Interviewer: The target is a bacterial Death-on-curing family protein: MSEIVWLTSDLVQAIHAQQLKLFGGPPGLRDEGALESALGRPINRAGSGEPDLAVLTAAYAFGIAKNHPFVDGNKRAALLAFVTFLGLNEIDFFVAEAEAVLMIRGLAADQIDESGFTRWIRDNWPKT

The starting antibody Fv is: VH: QVQLQESGPGLVKPSETLSLTCTVSGFSLSIWDVHWVRQAPGKGLEWLGVIDDNGSTTYNTPFTSRLTISVDTSKNQFSLKLSSVTAADTAVYYCARELTYYLDHWGQGTLVTVSS VL: EIVLTQSPDFQSVTPKEKVTITCRASQSVLFHVHWYQQKPDQSPKLLIKYASLLVSGIPSRFSGSGSGTDFTLTINSLEAEDAATYYCQQSKSDLWTFGQGTKLEIK

Predicted starting complex, target first:
Amino acid sequence: MSEIVWLTSDLVQAIHAQQLKLFGGPPGLRDEGALESALGRPINRAGSGEPDLAVLTAAYAFGIAKNHPFVDGNKRAALLAFVTFLGLNEIDFFVAEAEAVLMIRGLAADQIDESGFTRWIRDNWPKT
Amino acid sequence: QVQLQESGPGLVKPSETLSLTCTVSGFSLSIWDVHWVRQAPGKGLEWLGVIDDNGSTTYNTPFTSRLTISVDTSKNQFSLKLSSVTAADTAVYYCARELTYYLDHWGQGTLVTVSS
Amino acid sequence: EIVLTQSPDFQSVTPKEKVTITCRASQSVLFHVHWYQQKPDQSPKLLIKYASLLVSGIPSRFSGSGSGTDFTLTINSLEAEDAATYYCQQSKSDLWTFGQGTKLEIK
């Protein structure tokens, strides 16, 4: 079994900075501890015996969307982070942008919980 | 491609058990939930219940004593049994696949008439 | 049980007009409302999921909005083929429910 490739703080900050160049917004990390906590969430679940990439991916999205580590662009950072995590682990995840934005906004606004987001990722898992 | 098809007898006598089968293709029953929904002639949609990918069932409250939903994963089939039927159970019965809390694919439906 | 009440029950409409159908839930269902179209003698067909997300392949004249208890399906230039019955459905509860339906006919 391949070892899981985790997101790093530097990578997520780079992703965040890149999306700001494209879409605007004030730069910067609002709360470094909030980012560390968000990035630790899926690692802690894997350490407790969770092997499912969909669960780990949802933990990234939840942590960034809910913890608000950045001054601006937290929802888009959460979106790009979870897609990047899947891509680093060889899962080519594709959904329409409008759907992904709706689901991230829903997660941030408690319209769908982390387990429902996990189910959404599984339901949209790439077919091979 | 995702497909669902209901089958079973079109006529059932009162007090007997209505028995239907839903045959599926294009998706794994070990992953996806299937629901049963019915529609009496000229009436609206009525949710009956669901069986999940673990075989656990949830039934709509009026049907908890009469309804059984089951799955045979080796045949890609779901079954619906409704006991002690009356004329009020005359309806088109649909099976439908759930994708993250909505029904994305529906079978064509099968009419069951309860009549002496 | 979460009751969904649609309005109107029936509407006769002229092609190219805007049509609005409402769905009101007896308690909050967050964004877990989905809309289906059922043409005569056909199975229901999903139009909109999560209140506002248009399903792939559904014409853009269909749109949805709302959250909580009040939801709206809009057809922004009705075509003859849109004559059908429309249902809202909630999945917030483990016990799913449908609205009673709204039948649209073309004049």
């Amino acid at each position: 079994m391949s070892e899981i490739v985790w997101l790093t703080s530097d990578l997520v900050q780079a992703i965040h900075a890149q999306q700001l160049k494209l879409f605007g917004g004030p730069p910067g990390l609002r709360d470094e501890g909030a980012l560390e906590s968000a990035l630790g969430r899926p690692i802690n679940r894997a350490g407790s015996g969770e092997p499912d990439l969909a669960v780990l991916t949802a933990a990234y999205a939840f942590g960034i969307a809910k913890n608000h580590p950045f001054v601006d662009g937290n929802k888009r950072a959460a979106l790009l982070a979870f897609v990047t995590f899947l891509g680093l682990n060889e899962i080519d995840f594709f959904v329409a942008e409008a759907e992904a934005v709706l689901m991230i906004r829903g997660l941030a606004a408690d319209q769908i919980d982390e387990s429902g987001f996990t189910r959404w990722i599984r339901d949209n898992w790439p077919k091979t | 491609q995702v497909q669902l098809q209901e089958s079973g007898p079109g006529l059932v006598k009162p007090s007997e058990t209505l028995s239907l089968t839903c045959t599926v293709s294009g998706f794994s029953l070990s992953i996806w939930d299937v629901h049963w929904v019915r529609q009496a002639p000229g009436k609206g949609l009525e949710w009956l219940g669901v069986i999940d990918d673990n075989g656990s069932t949830t039934y709509n409250t009026p049907f908890t004593s009469r309804l059984t939903i089951s799955v045979d994963t080796s045949k890609n089939q779901f079954s619906l049994k409704l006991s002690s039927v009356t004329a009020a159970d005359t309806a088109v019965y649909y099976c439908a696949r759930e994708l993250t809390y909505y029904l994305d694919h529906w079978g064509q439906g099968t009419l069951v008439t309860v009549s002496s | 049980e979460i009751v969904l009440t649609q309005s109107p029950d029936f509407q006769s409409v002229t092609p190219k007009e805007k049509v609005t159908i409402t769905c009101r839930a007896s308690q909050s269902v967050l964004f877990h409302v989905h809309w289906y179209q059922q043409k005569p003698d056909q199975s229901p067909k999903l139009l909109i999921k999560y209140a506002s997300l248009l399903v792939s392949g559904i014409p853009s004249r269909f749109s949805g909005s709302g959250s909580g208890t009040d939801f709206t399906l809009t057809i922004n230039s009705l075509e003859a083929e849109d004559a059908a019955t429309y249902y809202c459905q909630q999945s917030k509860s483990d016990l799913w429910t449908f609205g009673q339906g709204t039948k649209l006919e073309i004049k």

Designer: All the structures and binding effects here come from computation, with no measurement behind them.

Interviewer: Numbering each chain sequentially, what happens with VL leucine 30 to isoleucine?

Designer: It underperforms badly in silico. Leu30, in CDR-L1, rests against the target's Gln111, while the mutant has no reliably predicted binding position. Isoleucine branches closer to the backbone, which may fit this loop poorly. The starting design remains the incumbent.

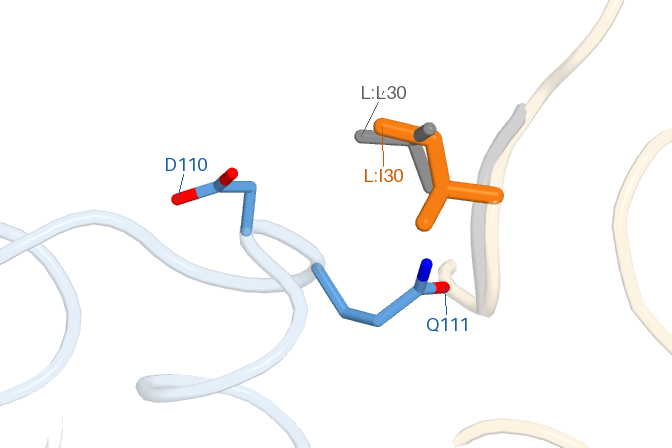
VL leucine 30 to isoleucine is overlaid on the starting pose, with the old side chain gray, the new one orange, and target Asp110 and Gln111 blue. Dashes in these pictures mark polar contacts in a single prediction; the description keeps to bonds found in a majority of the models.

Interviewer: And VL lysine 49 to valine?

Designer: That is a large predicted loss, so lysine stays. This framework residue forms a salt bridge with target Glu99. Valine is short and uncharged and cannot replace that pairing, which could be why no convincing complex emerges.

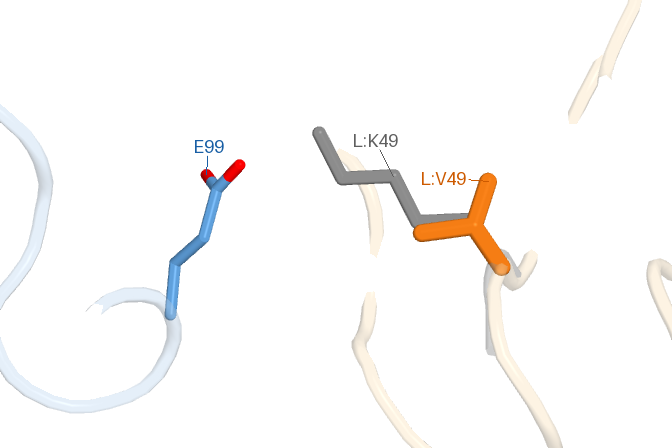
VL lysine 49 to valine is overlaid near target Glu99.

Interviewer: What about VL histidine 32 to phenylalanine?

Designer: It comes out far behind in the prediction and is dropped. His32 hydrogen-bonds to the backbone of target Gln111, which a phenylalanine ring cannot do. That may matter, but the mutant's placement is too uncertain to establish a cause.

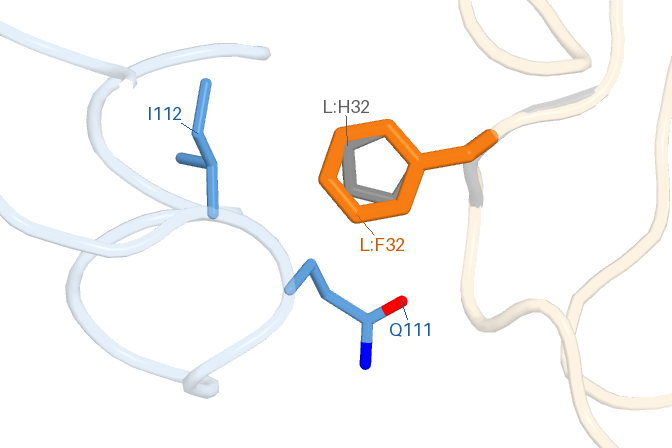
VL histidine 32 to phenylalanine is superimposed beside target Gln111 and Ile112.

Interviewer: How does VL phenylalanine 31 to leucine fare?

Designer: The mutant is expected to be a much weaker binder, so the incumbent holds. Phe31 lies against target Gly106, Gln111 and Ile112, and its backbone hydrogen-bonds to Gln111. With leucine, the binding arrangement is unresolved. Hydrophobicity alone may be no substitute for a broad, flat ring.

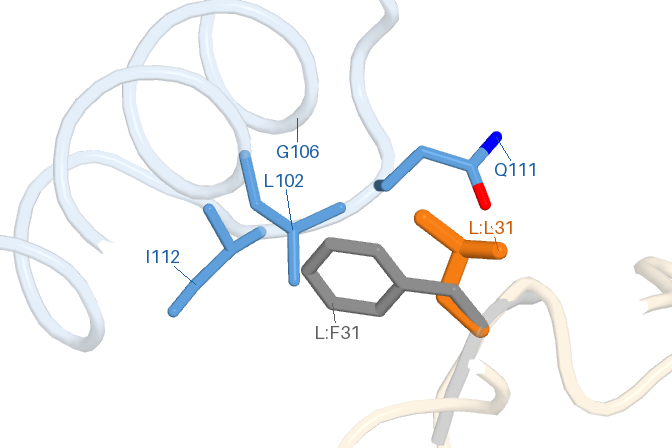
VL phenylalanine 31 to leucine is overlaid among target Leu102, Gly106, Gln111 and Ile112.

Interviewer: What does VH tyrosine 101 to histidine do?

Designer: It is far inferior by the score and is set aside. Tyr101, in CDR-H3, sits against target Gly116, where the absence of a side chain can let a ring approach the helix closely. The smaller, more polar histidine may cover that surface poorly, though there is no dependable structure to check.

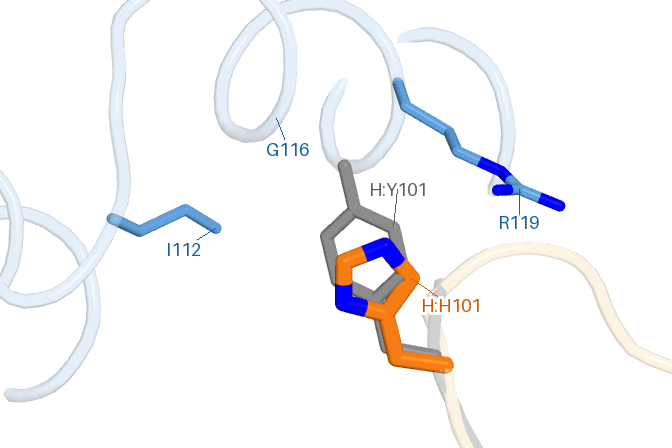
VH tyrosine 101 to histidine is superimposed near target Ile112, Gly116 and Arg119.

Interviewer: And VH threonine 100 to asparagine?

Designer: The predicted loss is large, and threonine stays. Thr100 presses against target Trp120 and hydrogen-bonds to Asp123 through both backbone and side chain. The mutant cannot be placed with confidence. Asparagine also makes hydrogen bonds, but its different reach and lack of a methyl group probably suit this spot less well.

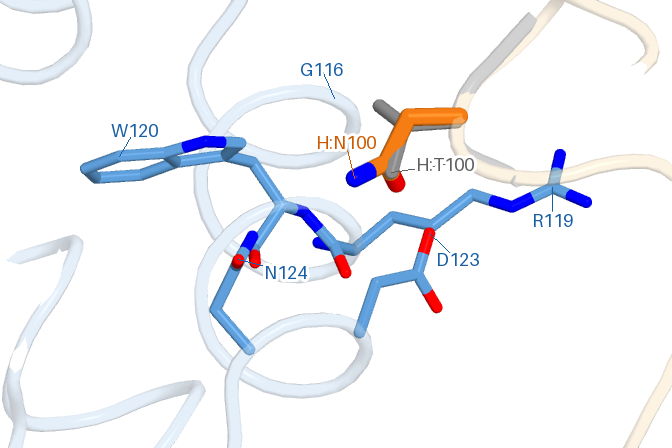
VH threonine 100 to asparagine is overlaid with target Gly116, Arg119, Trp120, Asp123 and Asn124.

Interviewer: What comes of VL serine 52 to aspartate?

Designer: It falls far behind in the prediction and is discarded. Ser52, in CDR-L2, only grazes target Leu102, and the mutant's contacts are uncertain. A charge beside that hydrophobic residue could be costly, but so slight a contact hardly explains the size of the drop.

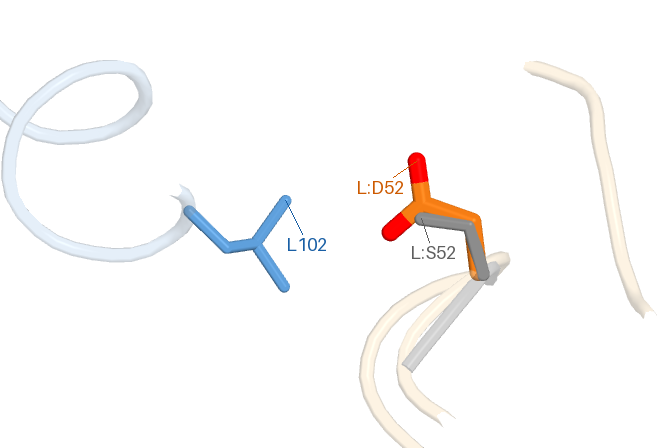
VL serine 52 to aspartate is superimposed beside target Leu102.

Interviewer: How about VH tyrosine 101 to phenylalanine?

Designer: It underperforms in silico, though less severely than histidine, so tyrosine is retained. Phenylalanine preserves the ring that meets target Gly116, yet gives no trustworthy complex. Together, these mutants suggest that both ring and hydroxyl matter, although the contacts reveal no partner for the hydroxyl.

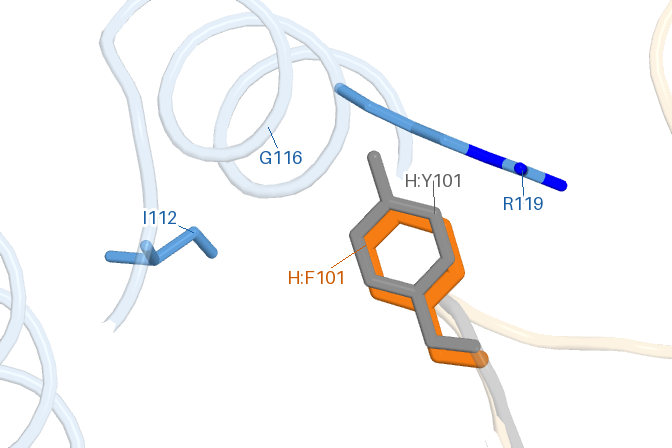
VH tyrosine 101 to phenylalanine appears with target Ile112, Gly116 and Arg119.

Interviewer: What happens with VH leucine 99 to proline?

Designer: A much weaker binder is expected, leaving the incumbent unchanged. Leu99 leans on target Asp123, while the proline mutant finds no clear placement. Proline restricts the backbone and removes its amide hydrogen, so it may distort CDR-H3 right beside VH Thr100.

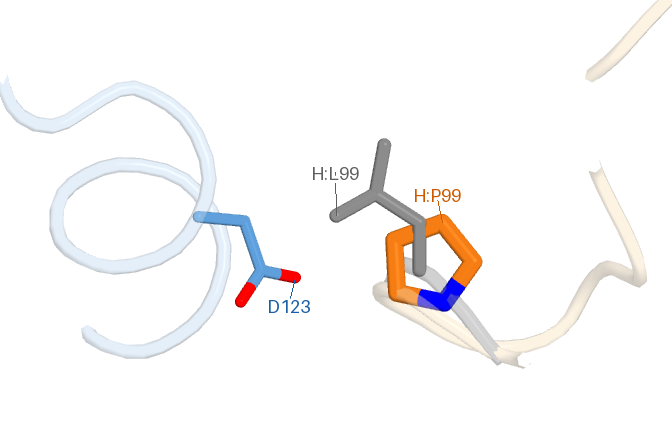
VH leucine 99 to proline is overlaid next to target Asp123.

Interviewer: And VH leucine 99 to lysine?

Designer: That is a large predicted gain, and the mutant becomes the incumbent. Lys99 keeps the contact with target Asp123 and adds a hydrogen bond to Asn124. Elsewhere, VL Phe31 picks up a contact with target Leu102. Lysine plausibly suits this acidic, polar patch because its carbon chain can pack while its positive tip donates a hydrogen bond.

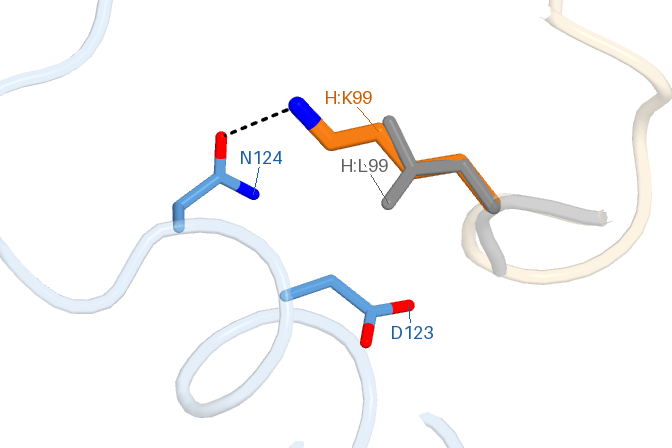
VH leucine 99 to lysine is shown with target Asp123 and Asn124.

Interviewer: What about VH isoleucine 31 to serine?

Designer: It outperforms the incumbent in silico and is carried forward with VH Lys99. Neither residue at this CDR-H1 position touches the target consistently in this comparison, so the contacts do not explain the gain. A small polar residue may simply suit the loop better.

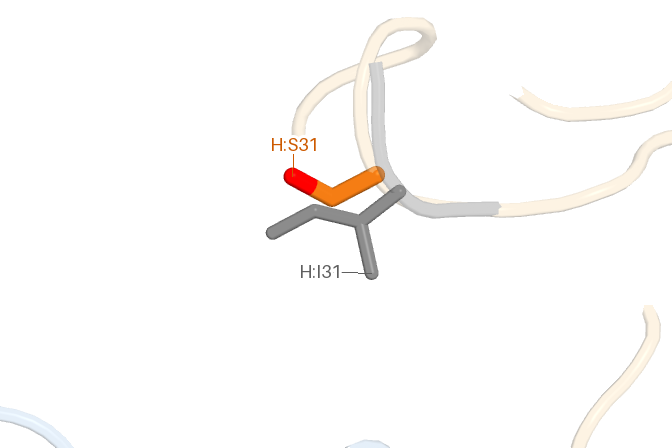
VH isoleucine 31 to serine is shown with no target residue near enough to draw.

Interviewer: How does VL leucine 30 to aspartate do?

Designer: It comes out ahead in the prediction and joins the incumbent. Asp30 rests against target Gln111 as leucine does, while neighboring VL Phe31 gives up its backbone hydrogen bond to Gln111 and its contact with target Ile112. Those changes offer no obvious reason for a gain. Perhaps the site welcomes polarity but dislikes isoleucine's early branching.

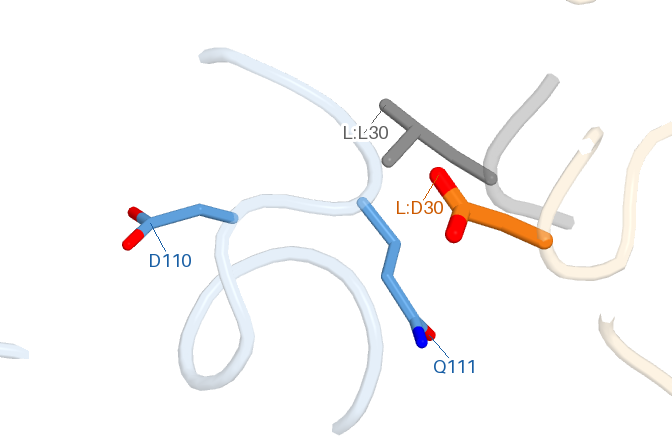
VL leucine 30 to aspartate appears beside target Asp110 and Gln111.

Interviewer: What does VH lysine 99 to tyrosine do?

Designer: It is far inferior by the score, so lysine stays. Where lysine touches target Asp123 and bonds to Asn124, tyrosine hydrogen-bonds to Glu99, Trp120 and Asn124 and lies against Trp120, Asp123 and Asn124. But the contacts around target Arg119 change. It gains a salt bridge with VH Glu98 and loses interactions present in the current incumbent: a hydrogen bond with the VH Ser31 backbone and a salt bridge with VH Asp53. The bulky ring may make its local contacts at the expense of the wider fit.

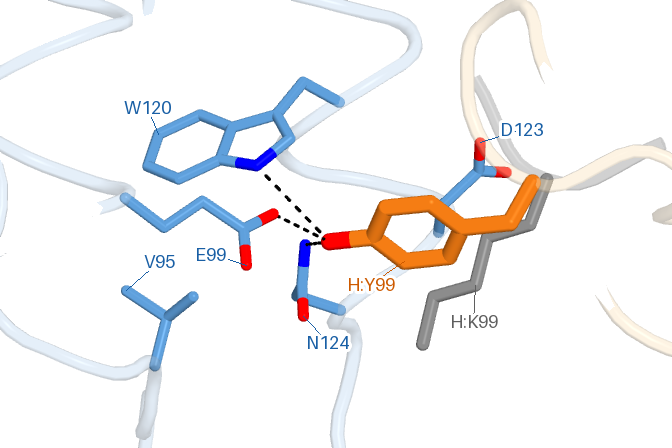
VH lysine 99 to tyrosine is drawn among target Val95, Glu99, Trp120, Asp123 and Asn124.

Interviewer: And VL histidine 32 to phenylalanine, on this incumbent?

Designer: It is about level in the prediction, and histidine is kept. The hydrogen bond to the backbone of target Gln111 gives way to packing against that residue. The same mutation is a large predicted loss in the starting design, so the mutations adopted since may together make that bond dispensable.

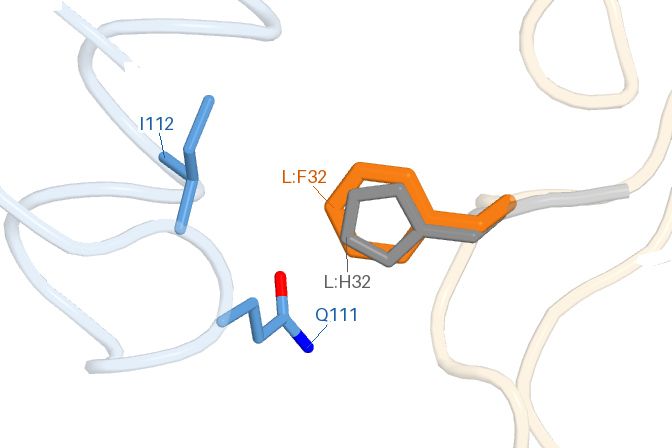
VL histidine 32 to phenylalanine is shown beside target Gln111 and Ile112.

Interviewer: What comes of VL phenylalanine 31 to glutamate?

Designer: It underperforms heavily in silico and is not adopted. The ring's contacts with target Leu102 and Gln111 are exchanged for a salt bridge with Arg105, and VH Ser31 and Asp53 lose their bonds to target Arg119. Taken with the leucine mutant, this suggests that aromatic packing here helps seat the whole antibody.

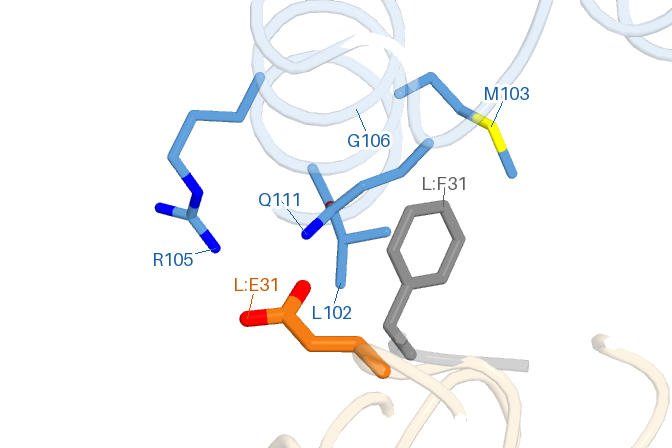
VL phenylalanine 31 to glutamate appears among target Leu102, Met103, Arg105, Gly106 and Gln111.

Interviewer: Which design comes out best overall?

Designer: The one combining VH leucine 99 to lysine, VH isoleucine 31 to serine and VL leucine 30 to aspartate. Its interface is confidently modelled, and it is expected to be a much stronger binder than the start. Its sequence is: VH: QVQLQESGPGLVKPSETLSLTCTVSGFSLSSWDVHWVRQAPGKGLEWLGVIDDNGSTTYNTPFTSRLTISVDTSKNQFSLKLSSVTAADTAVYYCAREKTYYLDHWGQGTLVTVSS VL: EIVLTQSPDFQSVTPKEKVTITCRASQSVDFHVHWYQQKPDQSPKLLIKYASLLVSGIPSRFSGSGSGTDFTLTINSLEAEDAATYYCQQSKSDLWTFGQGTKLEIK

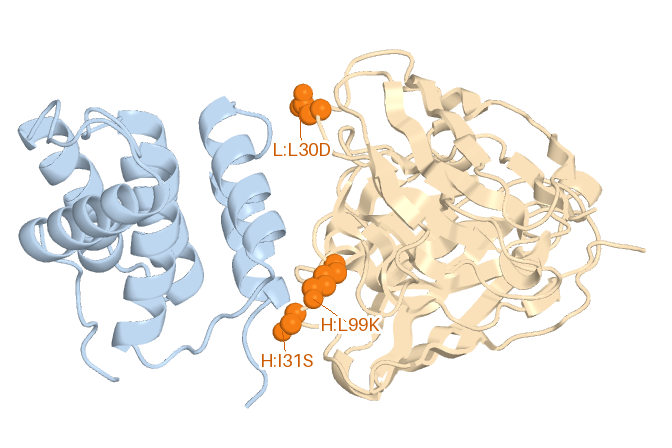
The whole final complex shows the target in pale blue and the binder in pale orange, with side chains that differ from the start as orange spheres.

Interviewer: So what does this target want from a binder?

Designer: Along the target helix bearing Arg119, Trp120, Asp123 and Asn124, the predictions favor complementary charges and hydrogen bonds. VH Asp33, Asp53 and the Ser31 backbone engage Arg119, while VH Trp32, Lys99 and Thr100 gather around Asp123. VH 99 does best with a flexible, positive donor, VH 100 with compact threonine, and VH 101 with tyrosine, which ends up against target Ile112.

In VL, they favor a positive Lys49 opposite target Glu99 and an aromatic Phe31 against target Leu102 and Gln111. VL Tyr50 and Leu53 also cover the Leu102 patch, though no mutant tests them. Beside target Gln111, aspartate is preferred at VL 30, and histidine is the safer choice at VL 32.

The predictions disfavor proline or tyrosine at VH 99, isoleucine at VL 30, aspartate at VL 52, and removing the ring at VL 31 or the charge at VL 49. They also argue against added local contacts that come with a disturbed network around target Arg119.